The target is a hemerythrin domain-containing protein from Comamonas.

Target sequence: MNIDKFKADHLAILSGIQRLRDLTRLGVPAADEIAAALVKFSTTIRLHLAAEDKFLYPSLEKSQDPQIVAMSQRFEREMADIAQRFMAFARNWNVGAKIAADFDGFRRAANLTLKPVWDRMQQENREFYPRIEAM

Starting minibinder sequence: MSKREKEKKKILKEAKKLAKEAKKRTEKSEKKISKLYKEAKKNPKKKEELQEKAAAVAEKNQDKLVVEYLPILALLHQVQ

Here is the predicted structure of the unmutated complex.
């Protein structure tokens, strides 16, 4: 199964998380730029997660490899929580003035929200995608 | 060109058209957001109000992209 699109999305998402972290280190003066970056980043994540949930995971659940089936079912179950928390985070913080008004709150929410996204992308890159490509 | 190749080319053309329309809408949305942020910079009293309007414009475009994106992927999946 060709998954080049999904792999490219992972690179964009990991890069986007790094950019958000870099901007956050600049502090309150970057609040408007953080909000703009978050909008672009959330668009990429929404489309990627929707594509995985609707096409990738269901297709792989039909695999004859029991480990791929088990991983697909587990990742699909966990996706709802990651997506819900990310969407709430993005809606709460997509206004520069709100980021500036509570920068510490933004930083805490970003750390709690972005780490699961990062960990999922890396887990798929390390454990899932290589097995799919070997098929 | 075979029937299969002709149908694949037609599907790819339709997917490309849909993607182009989605891109154009996103570019218009991005321009509107940029304009709202520039206005917010000039009018600090309304900064939060204008930036919230920009957030609403962005969310509306994202919702449309999600609805449009899955059909595009389904078309591309058909030809793979």
């Amino acid at each position: 199964m060709n998954i080049d699109k999904f792999k490219a999305d992972h690179l964009a998402i990991l890069s986007g998380i790094q950019r958000l972290r870099d901007l956050t280190r600049l502090g309150v003066p970057a609040a408007d730029e953080i909000a703009a970056a978050l909008v672009k980043f959330s668009t990429t994540i929404r489309l990627h997660l929707a594509a995985e949930d609707k096409f990738l995971y269901p297709s792989l659940e039909k695999s004859q490899d029991p480990q791929i089936v088990a991983m697909s079912q587990r990742f699909e179950r966990e996706m709802a929580d990651i997506a819900q928390r990310f969407m709430a985070f993005a809606r709460n913080w997509n206004v520069g003035a709100k980021i500036a008004a509570d920068f510490d709150g933004f930083r805490r929410a970003a750390n709690l929200t972005l780490k699961p996204v990062w960990d999922r992308m890396q887990q798929e890159n390390r454990e899932f995608y290589p097995r799919i490509e070997a098929m | 060109m075979s029937k299969r190749e002709k149908e694949k080319k037609k599907i790819l053309k339709e997917a490309k058209k849909l993607a182009k329309e989605a891109k154009k809408r996103t570019e218009k949305s991005e321009k509107k957001i940029s304009k709202l942020y520039k206005e917010a910079k000039k009018n600090p009293k309304k900064k939060e109000e204008l930036q919230e309007k920009a957030a609403a414009v962005a969310e509306k475009n994202q919702d449309k992209l999600v609805v449009e994106y899955l059909p595009i992927l389904a078309l591309l999946h058909q030809v793979q």

Every structure and every effect on binding described here comes from calculation, and none has been measured.

## Variant 1: positions 16, 48 and 69

Lys16Arg/Glu48Leu/Tyr69His is predicted to bind more tightly than the starting sequence and becomes the working design. On the binder's second helix, Glu48 lies against target Ala97 and Lys98, whereas leucine rests on Lys98 alone, plausibly along its hydrocarbon stem. Farther down that helix, His69 keeps the tyrosine's contact with target Leu47 but gives up its hydrogen bond and packing with target Lys5, which binder Leu73 now meets. Binder Lys47 loses its salt bridge to target Asp32. Position 16, on the first helix, has no lasting contact in either form. The gain cannot be assigned to any one edit.

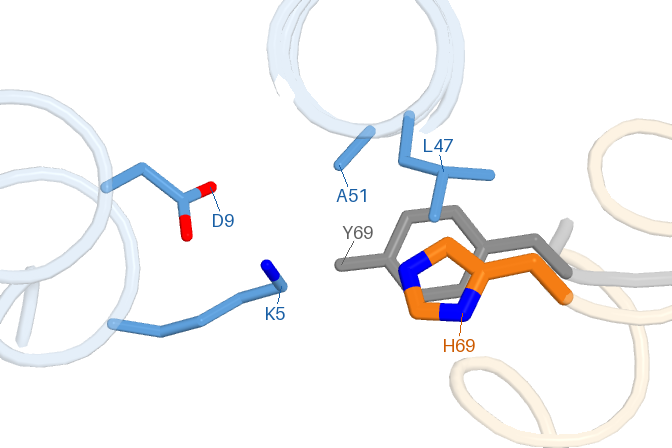
Tyr69His is shown near target Lys5, Asp9, Leu47 and Ala51, with the old side chain gray, the new one orange and target residues blue. Dashes in these pictures mark polar contacts in a single prediction; a bond that most other predictions lack is treated as absent in the text.

## Variant 2: positions 37, 47 and 58

With Tyr37Phe/Lys47Ala/Ala58Gly, computed binding goes down, and the edits are dropped. Tyr37, on the binder's first helix, touches target Asp32 and hydrogen-bonds to the backbone of target Gly96. Lacking the hydroxyl, phenylalanine settles against target Ala35, Ala36 and Val39 instead. Gly58 loses the alanine's contact with target Val39 and may loosen the helix, while Ala47 removes only glancing contacts. Binder Gln51 and Gln62 also lose bonds to the target backbone, so poorer polar anchoring may outweigh the new packing.

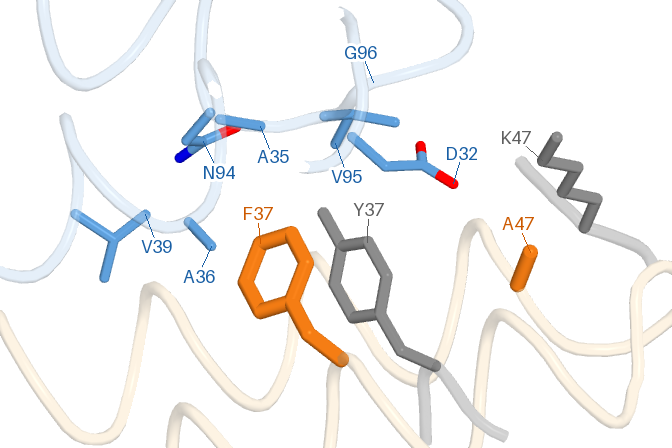
Tyr37Phe and Lys47Ala are shown with target residues including Asp32, Ala35, Val39 and Gly96.

## Variant 3: positions 66, 69 and 73

Val66Tyr/His69Ile/Leu73Phe is disfavored by the calculation and is not kept. Binder Ile69 and Phe73 retain their predecessors' partners, but Tyr66 lies against target Ala50 where valine meets Arg46. Binder Gln62 loses its hydrogen bond to target Arg46, and binder Leu70 leaves target Ala50. The large ring at 66 may displace these neighbors, although its effect is not isolated.

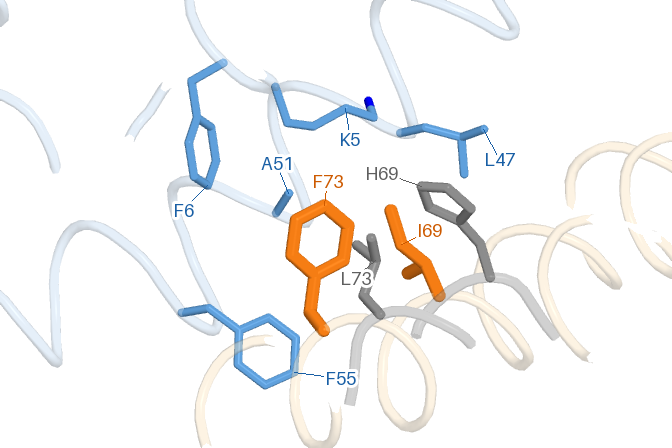
Leu73Phe and His69Ile appear beside target Lys5, Phe6, Leu47, Ala51 and Phe55.

## Variant 4: positions 51, 66 and 69

For Gln51Asn/Val66His/His69Leu, predicted binding is greatly reduced, and the working design stands. The variant cannot be placed reliably on the target, so its contacts are unknown. In the working design, Gln51 hydrogen-bonds to target Asp32 and the backbone of target Gly96 and Ala97. Asparagine has the same amide on a shorter stem and may fail to reach them, but the edits facing target Arg46 and Leu47 could also contribute.

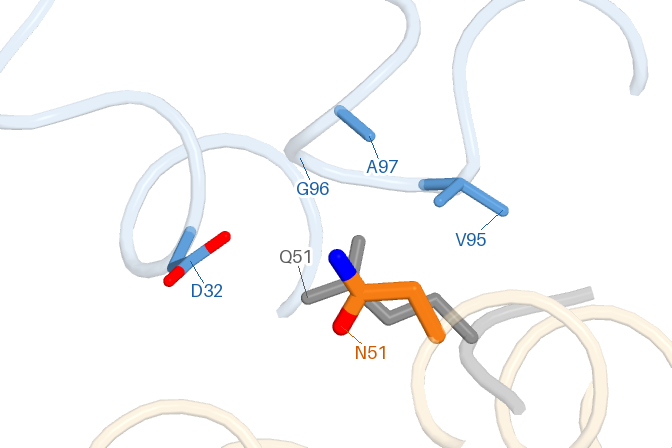
Gln51Asn is shown with target Asp32, Val95, Gly96 and Ala97.

## Variant 5: position 21

Glu21Lys leaves predicted binding essentially unchanged and is not adopted. Neither side chain at this first-helix position engages the target steadily, which probably explains why a charge reversal is tolerated.

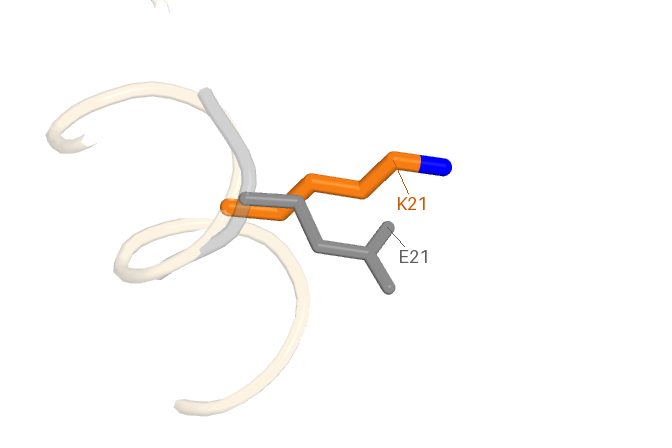
Glu21Lys is shown with no target residue near enough to draw.

## Variant 6: position 66

The modelled interaction gets weaker with Val66Asp, so valine stays. Aspartate replaces nonpolar contact with target Arg46 by a salt bridge, but binder Gln62 loses its hydrogen bonds to target Ser42 and Arg46, and binder Leu73 parts from target Lys5. The new ion pair may compete with the existing network and fail to repay the cost of stripping water from a carboxylate.

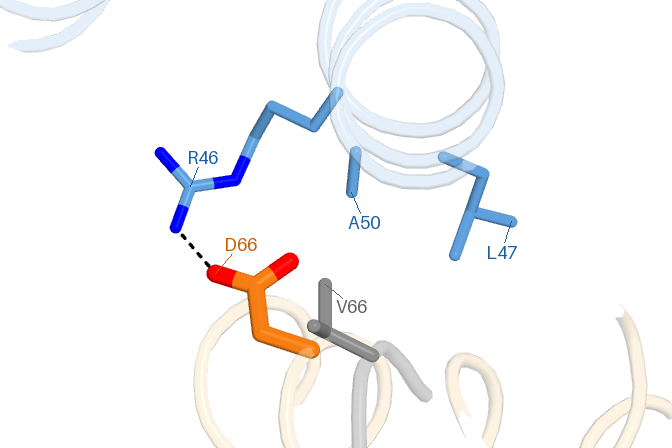
Val66Asp appears beside target Arg46, Leu47 and Ala50.

## Variant 7: positions 58, 59 and 70

Ala58Met/Glu59Asp/Leu70Glu is predicted to bind about as tightly as the working design, which is retained. Met58 meets target Val39 as alanine does, and Asp59 hydrogen-bonds to target Asn94 where glutamate only grazes Arg46 and Arg91. Glu70 gives up the leucine's contact with target Ala50 but adds a salt bridge to target Lys54. Binder Gln62 loses its bond to the target Val39 backbone, so gains and losses may cancel.

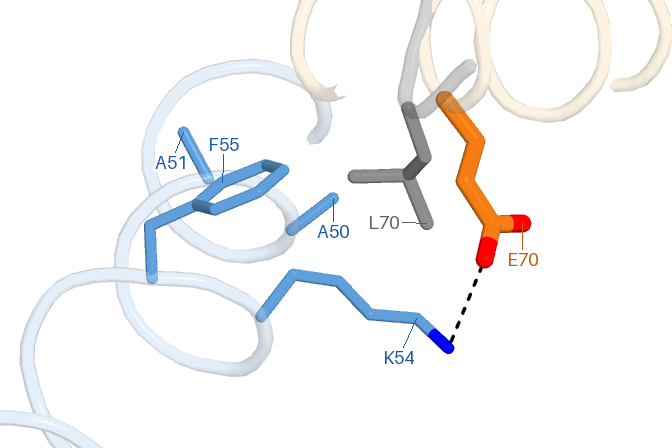
Leu70Glu is shown with target Ala50, Ala51, Lys54 and Phe55.

## Variant 8: position 48

Leu48Ile is predicted to bind more weakly and is set aside. Leucine rests against target Lys98, whereas isoleucine only brushes target Ala97. Both are nonpolar and equal in size, so shape is the likely cause: branching next to the backbone may keep the side chain from reaching the lysine.

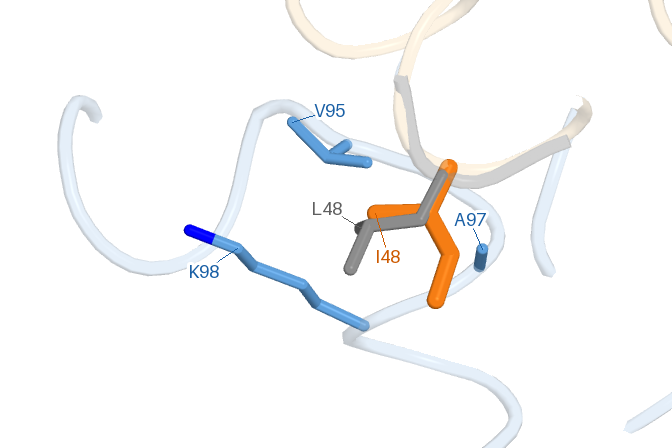
Leu48Ile appears near target Val95, Ala97 and Lys98.

## Variant 9: positions 55, 69 and 74

The calculation disfavors Ala55Ile/His69Asp/Ala74Met, and none of it is carried forward. Ile55 makes fuller contact with target Asn94, and Met74 reaches target Lys5 and Phe6 as well as Phe55, but Asp69 loses the histidine's contact with target Leu47. The binder shifts, and its Tyr37 and Gln51 lose their bonds to the backbone of target Gly96 and Ala97, respectively. Added bulk, a charge beside a nonpolar patch, or both may drive the movement.

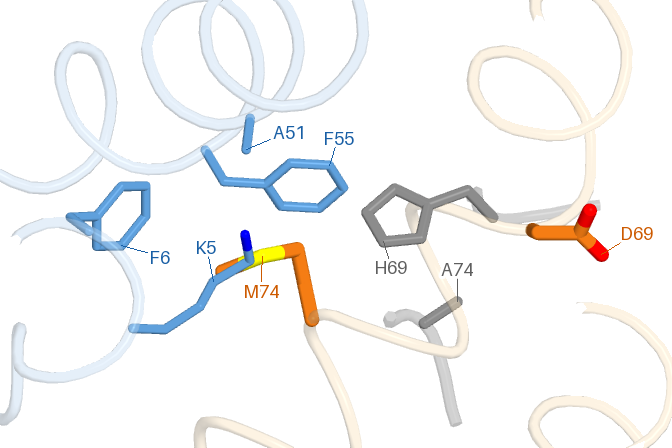
Ala74Met and His69Asp are shown with target Lys5, Phe6, Ala51 and Phe55, with the old binder overlaid on the new pose.

## Variant 10: positions 8, 14 and 69

With Lys8Arg/Glu14Lys/His69Tyr, computed binding stays about level, and the working design is kept. Binder positions 8 and 14 have no persistent target contact before or after. Tyr69 keeps target Leu47 and recovers its hydrogen bond and packing with target Lys5. This neutral reversal suggests that the gain in variant 1 owes more to Glu48Leu than to Tyr69His, though Lys16Arg is not excluded.

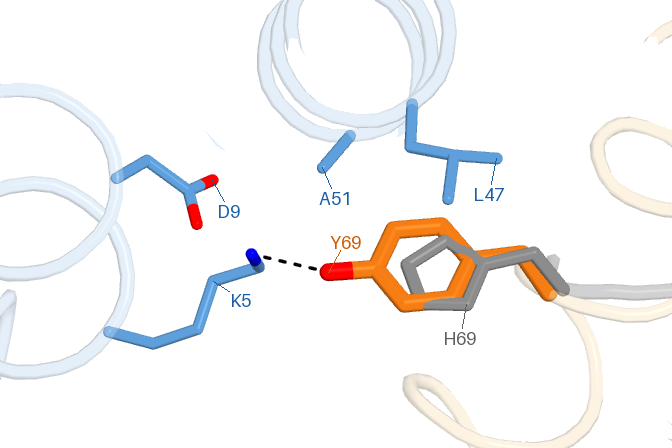
His69Tyr appears beside target Lys5, Asp9, Leu47 and Ala51.

## Variant 11: position 66

Val66Arg reduces predicted binding and is discarded. The new arginine loses the valine's contact with target Arg46 and only skims target Leu47. Binder Glu59 gains polar links to target Arg46 and Asn94, but binder Leu70 and Leu73 lose target Ala50 and Lys5, respectively. Since either charge is disfavored at 66, a compact nonpolar side chain seems to suit the site.

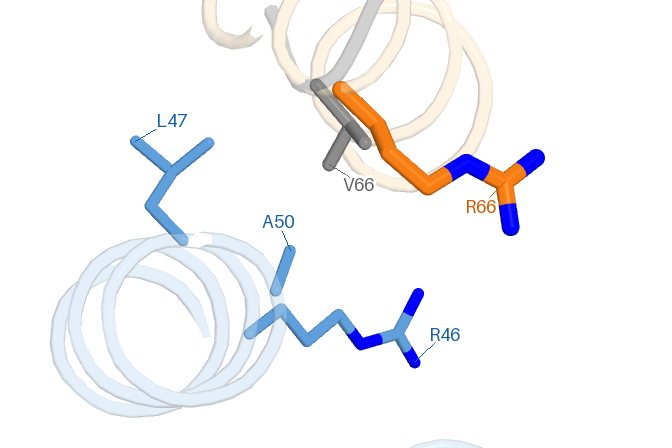
Val66Arg is shown with target Arg46, Leu47 and Ala50.

## Variant 12: positions 51, 66 and 74

With Gln51Glu/Val66Ile/Ala74Gln, the modelled interaction gets weaker, and the edits are not retained. Unlike glutamine, charged Glu51 cannot donate a hydrogen bond, and it brings a negative charge close to target Asp32. It keeps the bond to the target Ala97 backbone, but both it and binder Tyr37 lose theirs to target Gly96. Ile66 adds contact with target Leu47 and Gln74 remains on target Phe55, making position 51 the likeliest, though unproven, cause.

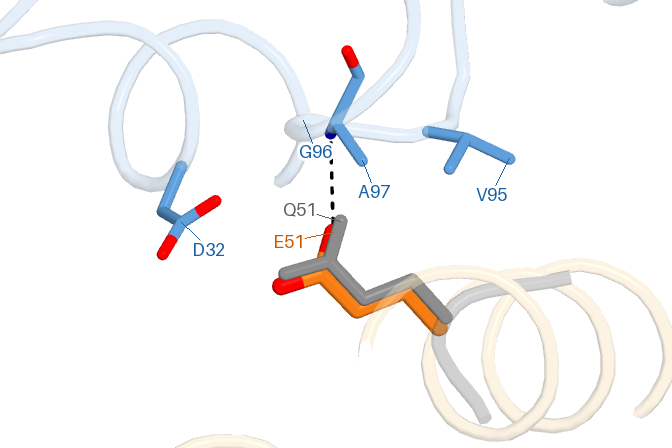
Gln51Glu appears near target Asp32, Val95, Gly96 and Ala97.

## Variant 13: position 69

His69Phe makes little difference to computed binding, so histidine remains. Phenylalanine keeps the contact with target Leu47 and also leans on target Lys5. Histidine, tyrosine and phenylalanine fare alike, suggesting that a ring against Leu47 suffices whatever its polarity.

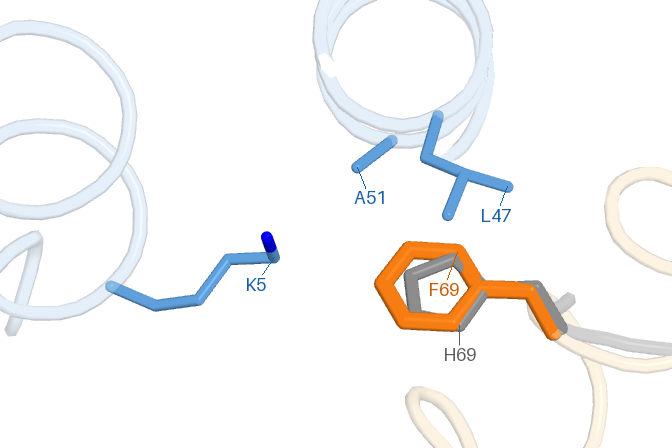
His69Phe is shown with target Lys5, Leu47 and Ala51.

## Variant 14: position 27

Predicted binding is about the same with Glu27Gln, which is not taken forward. Neither the acid nor the amide holds a target contact from this first-helix site, so its charge appears unimportant.

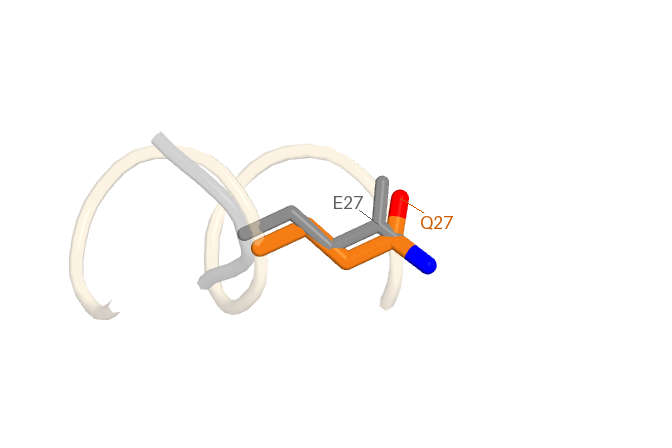
Glu27Gln appears with no target residue within drawing range.

## Variant 15: position 48

Computed binding goes down with Leu48Ala, and leucine is kept. Like isoleucine, alanine loses target Lys98 and makes only marginal contact with target Ala97. Alanine suits helices well, so lost reach is a more plausible explanation than a destabilized helix.

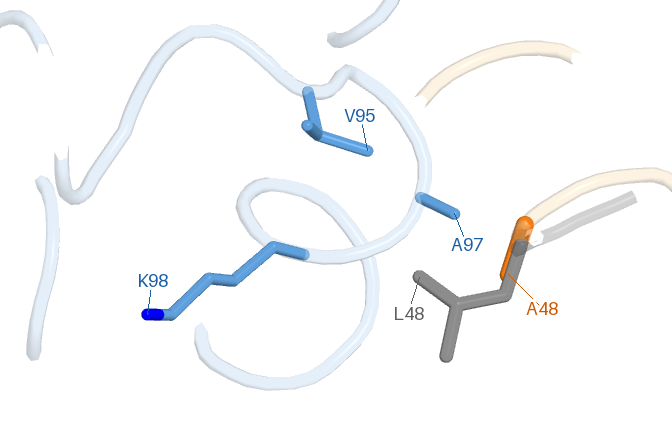
Leu48Ala is shown with target Val95, Ala97 and Lys98.

## Variant 16: position 71

Pro71Ala is favored by the calculation and joins the working design. Neither residue makes a lasting target contact, yet binder His69 gains a hydrogen bond to target Lys5, binder Val66 reaches target Leu47, and binder Lys47 settles against target Ala97. Proline lacks the backbone hydrogen needed for regular helical bonding, so replacing it may let the second helix sit more evenly on the target.

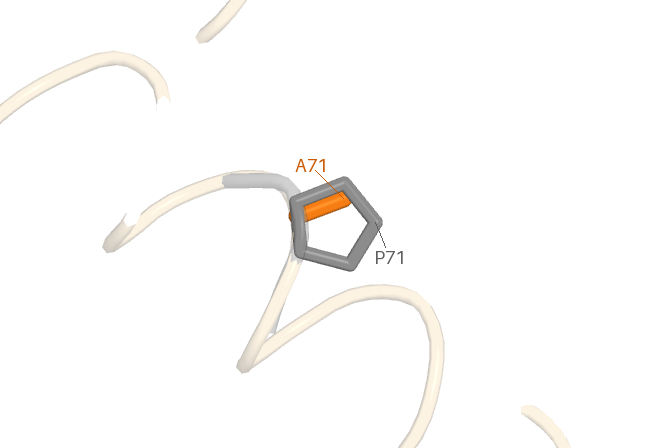
Pro71Ala is shown with no target residue close enough to include.

## Final design

The best design overall carries Lys16Arg/Glu48Leu/Tyr69His/Pro71Ala. It is predicted to bind far more tightly than the starting sequence, and its interface is modelled with confidence.

Final sequence: MSKREKEKKKILKEARKLAKEAKKRTEKSEKKISKLYKEAKKNPKKKLELQEKAAAVAEKNQDKLVVEHLAILALLHQVQ

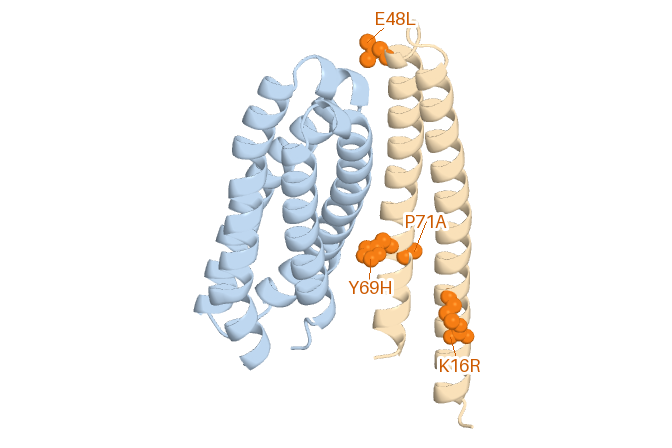
The whole final complex is shown with the target pale blue, the binder pale orange and side chains that differ from the start as orange spheres.

The predictions favor a proline-free second helix that carries most of the interface. Near its start, they favor leucine at 48 against target Lys98, and glutamine at 51, which joins first-helix Tyr37 in engaging target Asp32 and the backbone around Gly96. Binder Gln62 hydrogen-bonds to target Val39, Ser42, Thr43 and Arg46, while binder Glu52 and Asp63 pair with target Lys98 and Arg46, respectively, although these roles rest on modelled contacts rather than edits. Farther along, the preference is for valine at 66, an aromatic ring at 69 and alanine at 71, with binder Leu70, Leu73 and Ala74 covering target Phe55.

The calculation disfavors isoleucine or alanine at 48 and either charge at 66. Combined edits also argue, less directly, against shortening or charging Gln51, removing the Tyr37 hydroxyl, or placing aspartate at 69. Extra contacts bring no predicted gain in the variants that lose hydrogen bonds from binder Tyr37, Gln51 or Gln62.